Biochemist: How does a binder grip a site that mixes hydrophobic side chains with acidic and basic ones, covering the first without stranding the charges? Our target is small ribosomal subunit protein bS6 from the Terrabacteria group, and the binder is a nanobody, numbered sequentially along its chain.

Target sequence: MRQYELMCILNPDLEESRIDEIVNRFQEIVRNNGGEVQGVDKWGKKRLAYPIKRFHDGYYVVMNFTGNNELLKELDRIAKITEENLRHIIVRRD

Starting nanobody: QVQLQESGGGLVQAGGSLRLSCAASGRTSSLFEMGWFRQAPGKEREFVTAIFIGSGDTNYADSVKGRFTISRDNAKNTAYLQMNSLKPEDTAVYYCAGWSLGSRRSGSIEKYWGQGTQVTVSS

Co-folded model of the target and the binder:
Amino acid sequence: MRQYELMCILNPDLEESRIDEIVNRFQEIVRNNGGEVQGVDKWGKKRLAYPIKRFHDGYYVVMNFTGNNELLKELDRIAKITEENLRHIIVRRD
Amino acid sequence: QVQLQESGGGLVQAGGSLRLSCAASGRTSSLFEMGWFRQAPGKEREFVTAIFIGSGDTNYADSVKGRFTISRDNAKNTAYLQMNSLKPEDTAVYYCAGWSLGSRRSGSIEKYWGQGTQVTVSS
């Protein structure tokens, strides 16, 4: 088990409740795949350096968690198919 | 700290090609995006292109679409800008940019700049 940080840039026009649903789904993936969620920080709407899918802003969320490679693959897979997720990256924090 | 070092600038004839490199060093583990901006004399620094490190997704300013290509070598932490069909209006100092995650408590995105490399396109 290693420490990781997921950063997502979500559609900036989402209602807070939808943001919470997406974030909760990511947390469930971590827990259901043997990991532990260490924290979730909603950084909020920020101006993008360039447009993504015609959005000039993005809603930033950062989740810190523990996991293994299998968990990372599943989290990455789900993030990729989440329509409201514009971009994401998982970095090793250690 | 992330350090960015550009190379590859120079003088080229209109219609020619040039390739820029930007090597990232230091604490690169939180680096999630690299890109290029440019600044012509008397103008504001403007966005050229960027690449998202995880997915490899790219974006381009309209003025360079179809002529410029950004790519990245993840093993070397190096971004490349291939510039084709260069025009005099592409003349500028080109700056590498990098974005990394700051501390979780600060909620910050840290932005880094290289020193810049001159590209001059003559007619």

Structural biologist: The site is mostly a face of beta strands, with Met7, Trp43 and Ile89 among its nonpolar residues and Asp41 and Arg87 among its charges, plus a loop carrying Tyr50. All structures here are computed, and each mutation's effect is inferred from a predicted interface, not measured.

Biochemist: The starting nanobody is our working design, then. What does p.Leu101Val do?

Structural biologist: It is predicted to weaken binding, so leucine stays. In CDR3, Leu101 rests against target Glu5, Met7 and Trp43. The variant has no reliable pose, but the shorter valine may fail to reach that surface.

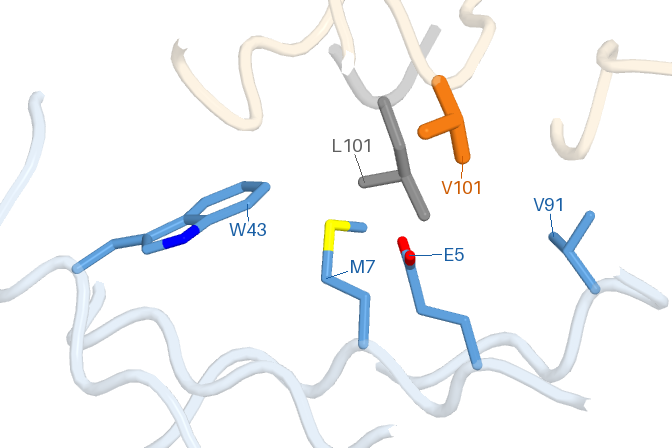
p.Leu101Val beside Glu5, Met7, Trp43 and Val91, with the old side chain gray, the new one orange and target residues blue. Dashes in these pictures mark polar contacts in a single prediction; a bond that most other predictions lack is treated as absent in the text.

Biochemist: And p.Phe32Ser, in CDR1?

Structural biologist: The modelled interface deteriorates sharply, and the mutation is dropped. Phe32 covers target Met7 and Ile89, whereas the serine variant cannot be placed with confidence. A small polar group presumably leaves that hydrophobic patch uncovered.

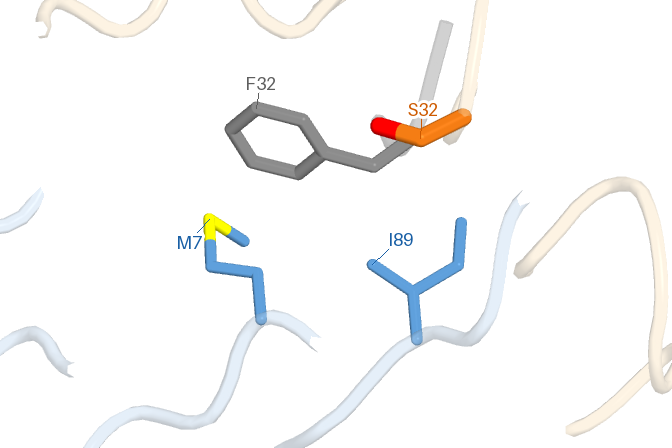
p.Phe32Ser with target Met7 and Ile89.

Biochemist: What about p.Gly54Asp, in CDR2?

Structural biologist: It is computed to be unfavorable, so glycine remains. Gly54 only grazes target Ile89, and the variant's pose is uncertain. A carboxylate is a poor neighbor for isoleucine, though having any side chain here could be the trouble.

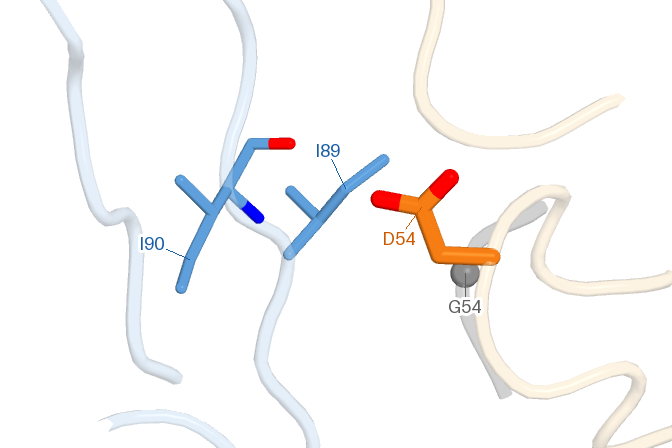
p.Gly54Asp laid onto the earlier design's pose, near target Ile89 and Ile90.

Biochemist: How does p.Arg104Val, in CDR3, fare?

Structural biologist: Predicted binding is essentially unchanged, and arginine is retained. Arg104 forms a salt bridge with target Asp41 and lies against Gly39 and Asn64; valine merely brushes Glu5, Asn64 and Arg93. Binder Ile53 and Trp99 also lose packing, but Leu101 gains target Val91 and the Gly102 backbone hydrogen-bonds to target Arg93, which may compensate.

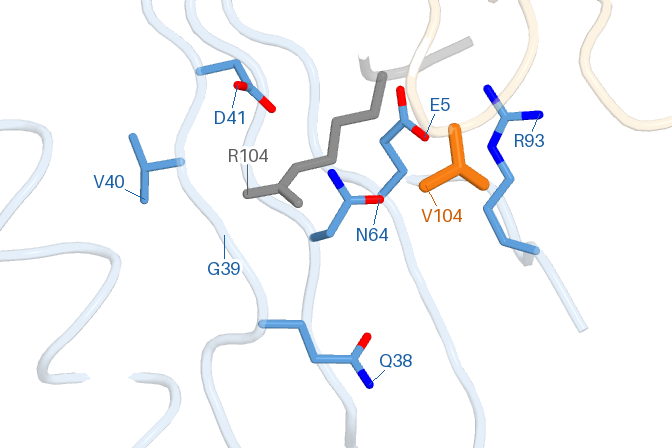
p.Arg104Val among target residues including Glu5, Asp41, Asn64 and Arg93.

Biochemist: What happens with p.Gly54Ile?

Structural biologist: This variant is predicted to bind more weakly and is set aside. Glycine's light touch on target Ile89 again gives way to an uncertain pose. Since charged and nonpolar replacements both suffer, the loop may need glycine's small size or backbone freedom.

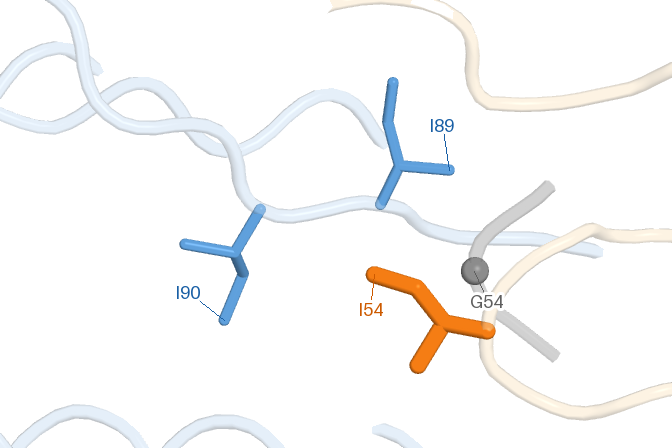
p.Gly54Ile near target Ile89 and Ile90.

Biochemist: And p.Ile109Gly, in CDR3?

Structural biologist: That is computed to be unfavorable, so isoleucine stays. Ile109 sits against the rings of target Trp43 and Tyr60. No dependable pose emerges with glycine, which probably removes that packing and may loosen the loop.

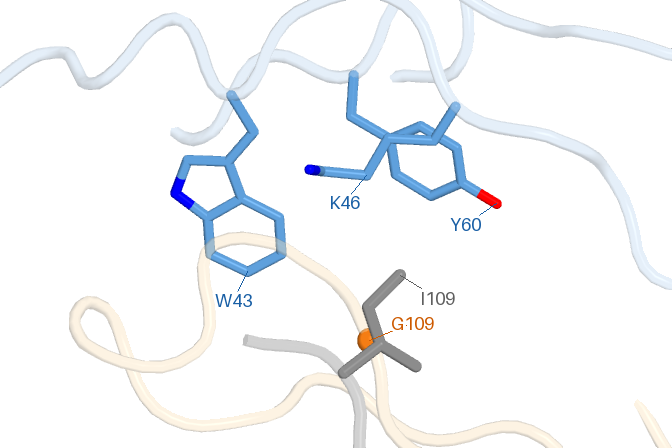
p.Ile109Gly with target Trp43, Lys46 and Tyr60.

Biochemist: Next door, what does p.Ser108Val do?

Structural biologist: The modelled interface improves, and this becomes the working design. Serine and valine both just skim target Trp43, so direct contact doesn't explain it. Binder Arg104 gains a hydrogen bond to target Asn64 while Leu101 loses target Glu5, hinting that the branched valine adjusts CDR3.

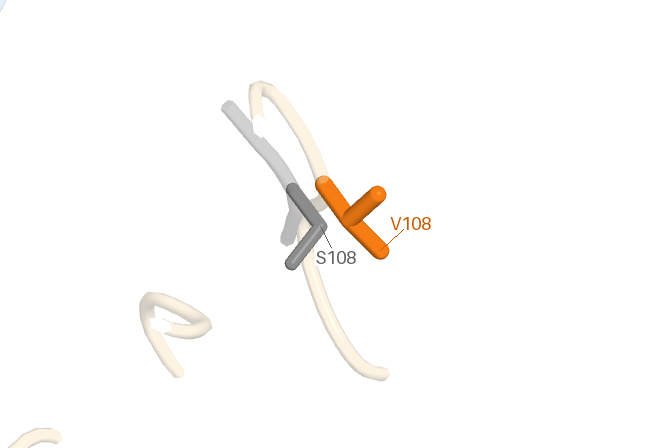
p.Ser108Val, with no target residue close enough to be drawn.

Biochemist: What follows from p.Gly107Arg?

Structural biologist: It is predicted to strengthen binding and is carried forward. Gly107 offers just a backbone hydrogen bond to target Lys46. Arginine lies against target Trp43 and Asp41, forms a salt bridge with Asp41 and hydrogen-bonds to the Lys42 backbone. Its long chain and positive tip seem well matched to an aromatic ring beside an acid.

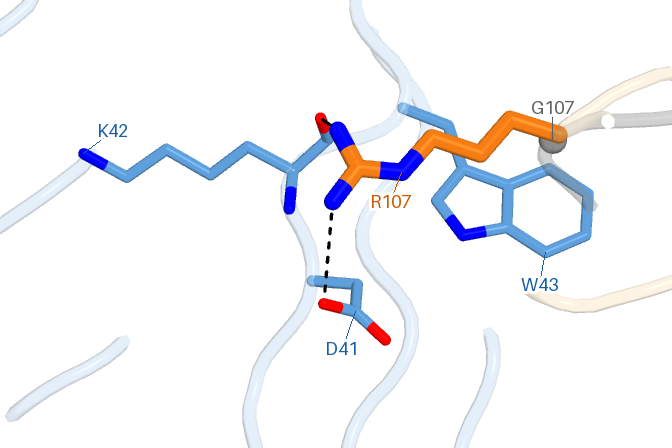
p.Gly107Arg with target Asp41, Lys42 and Trp43.

Biochemist: How about p.Leu101Gln?

Structural biologist: The variant is predicted to bind much more weakly, so we keep leucine. Glutamine trades packing on target Met7 for hydrogen bonds to Glu5 and Arg93. Binder Glu33 gains a salt bridge to target Arg87, but Asp57 and Asn59 lose contacts there. The new polar bonds apparently cannot replace hydrophobic cover; with the valine result, this suggests that both reach and nonpolar character matter.

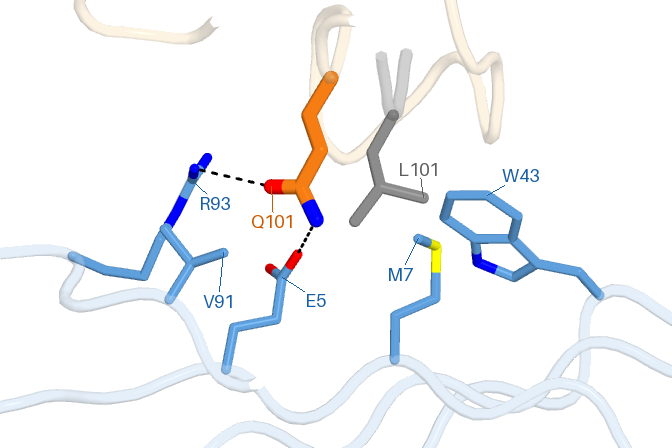
p.Leu101Gln among target Glu5, Met7, Trp43, Val91 and Arg93.

Biochemist: What of the combined step p.Ser30Asp/p.Gly54Trp/p.Ile109Trp?

Structural biologist: It is computed to be strongly unfavorable, and none of it is kept. In CDR1, Asp30 turns serine's hydrogen bond with target Arg93 into a salt bridge, and Trp54 reaches target Asp76, Ile89 and Ile90. Yet Trp109 holds only Tyr60, giving up Trp43, and binder Asp57 and Asn59 lose contacts with target Arg87. The bulky rings may disturb the fit, but no single mutation can be blamed.

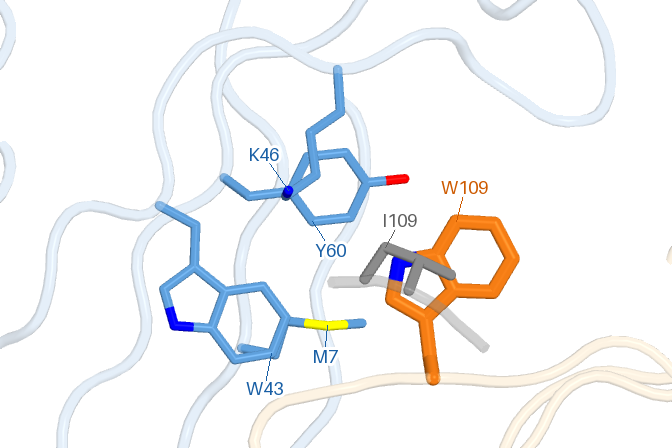
p.Ile109Trp with target Met7, Trp43, Lys46 and Tyr60.

Biochemist: And p.Ser29Tyr/p.Ala50Phe/p.Ile109Phe?

Structural biologist: The modelled interface deteriorates greatly, leaving the working design as it is. Beforehand, binder Ser29 grazes target Val91, Ala50 nestles against target Tyr50, and Ile109 meets Trp43 and Tyr60. Afterwards there is no trustworthy pose. Crowding by the added rings is plausible, though their effects can't be separated.

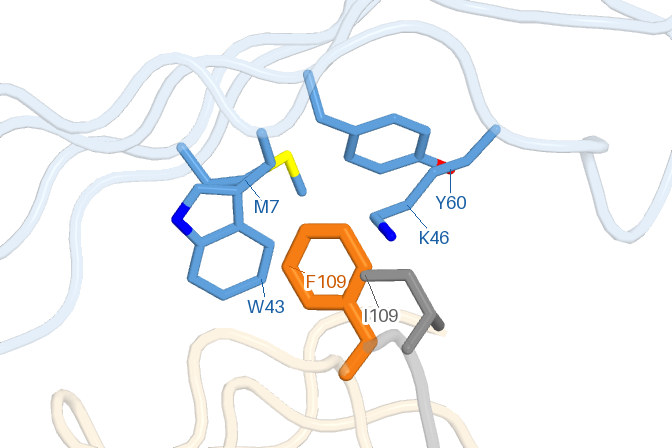
p.Ile109Phe with target Met7, Trp43, Lys46 and Tyr60.

Biochemist: What does p.Arg104Gln give?

Structural biologist: It is predicted to weaken binding, so arginine remains. Arg104 now leans on target Asn64, while glutamine makes only glancing contact with Glu5 and Asn64. Lost packing may contribute, but valine is tolerated in the starting design, so arginine isn't universally required. The changed CDR3 background could matter.

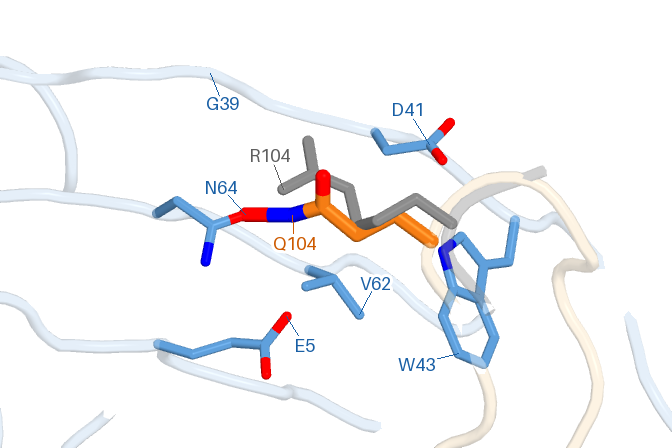
p.Arg104Gln among target residues including Glu5, Asp41 and Asn64.

Biochemist: How does p.Ser55Asn/p.Asn59Ser/p.Trp99Phe turn out?

Structural biologist: The trio is computed to be favorable and joins the working design. In CDR2, Asn55 brushes target His88, where serine has no steady contact, and Ser59 preserves asparagine's packing on target Tyr50 and hydrogen bond to Arg87. In CDR3, Phe99 settles against target Ala49, which tryptophan by now hardly reaches. Binder Ser30 loses its bond to target Arg93, and Arg107 some packing on Asp41. The smaller side chains may fit better, but the credit belongs to the set.

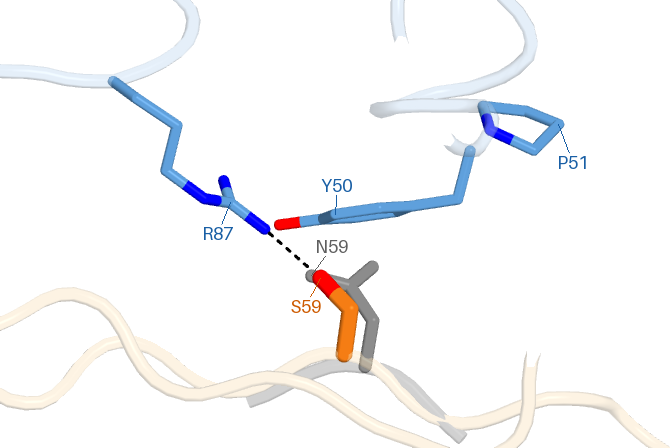
p.Asn59Ser with target Tyr50, Pro51 and Arg87.

Biochemist: What is the effect of p.Arg107Glu?

Structural biologist: It is predicted to weaken binding severely and is discarded. Arginine's contacts with target Asp41, Lys42, Trp43 and Lys46 vanish, and glutamate finds no lasting partner. The pose shifts: binder Arg105 and Val108 move onto target Trp43, Leu101 leaves it, and Arg104 loses its own salt bridge to Asp41. Repulsion from that acid is a likely cause, consistent with arginine's advantage over glycine.

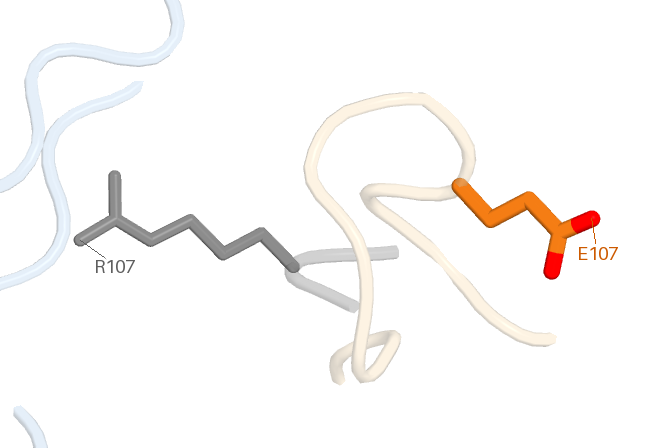
p.Arg107Glu, with the old binder laid onto the new pose and no target residue close enough to be drawn.

Biochemist: And p.Ile53Leu, in CDR2?

Structural biologist: The variant is predicted to bind more tightly and becomes the working design. Isoleucine presses against target Ile89, while leucine only skims it, so the contacts don't account for the gain.

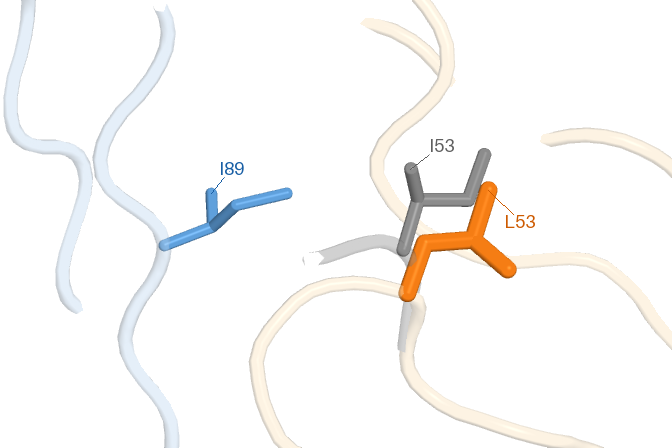
p.Ile53Leu beside target Ile89.

Biochemist: What about p.Lys111Ile, in CDR3?

Structural biologist: The modelled interface is about the same, and lysine stays. Neither side chain touches the target consistently, which probably explains why removing the charge matters little.

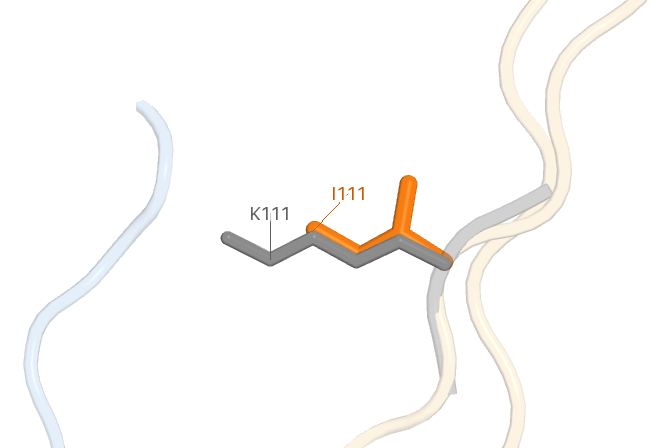
p.Lys111Ile, with no target residue close enough to be drawn.

Biochemist: Which design is best overall?

Structural biologist: The one carrying p.Ile53Leu/p.Ser55Asn/p.Asn59Ser/p.Trp99Phe/p.Gly107Arg/p.Ser108Val. It is predicted to bind much more tightly than the start, with a confidently modelled interface.

Final nanobody: QVQLQESGGGLVQAGGSLRLSCAASGRTSSLFEMGWFRQAPGKEREFVTAIFLGNGDTSYADSVKGRFTISRDNAKNTAYLQMNSLKPEDTAVYYCAGFSLGSRRSRVIEKYWGQGTQVTVSS

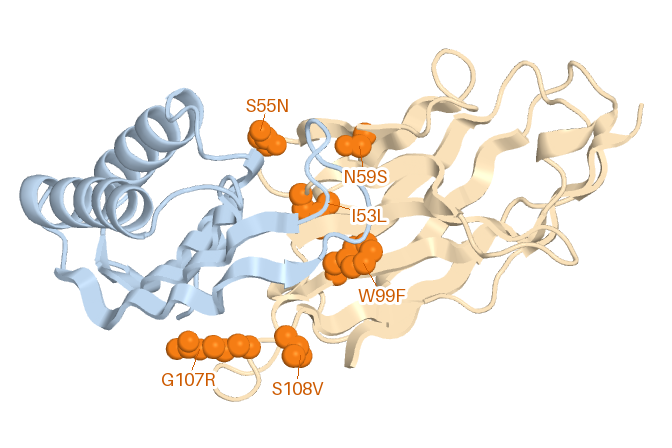
The final complex, with the target pale blue, the binder pale orange and side chains that differ from the start as orange spheres.

Biochemist: So what does this target want from a binder?

Structural biologist: The predictions favor hydrophobic cover across the strands: aromatic Phe32 over target Met7 and Ile89, full-length nonpolar Leu101 over Met7, Trp43 and Val62, and aliphatic Ile109 against Trp43, Lys46 and Tyr60. They also favor positive charge facing target Asp41, clearly from Arg107 and less certainly from Arg104. Binder Leu53 and Val108 help for less obvious reasons.

Other contacts are modelled but not tested singly. Binder Phe52 spans target Met7, Arg87, His88 and Ile89, and Asp57 pairs with Arg87. Binder Glu33, Phe47, Ala50 and Ser59 surround target Tyr50, with Phe99 on neighboring Ala49.

The predictions argue against shrinking the hydrophobic anchors, swapping them for polar groups, placing an acid at binder position 107 or replacing Gly54. Adding several large aromatic rings at once is also disfavored, even when it creates new contacts.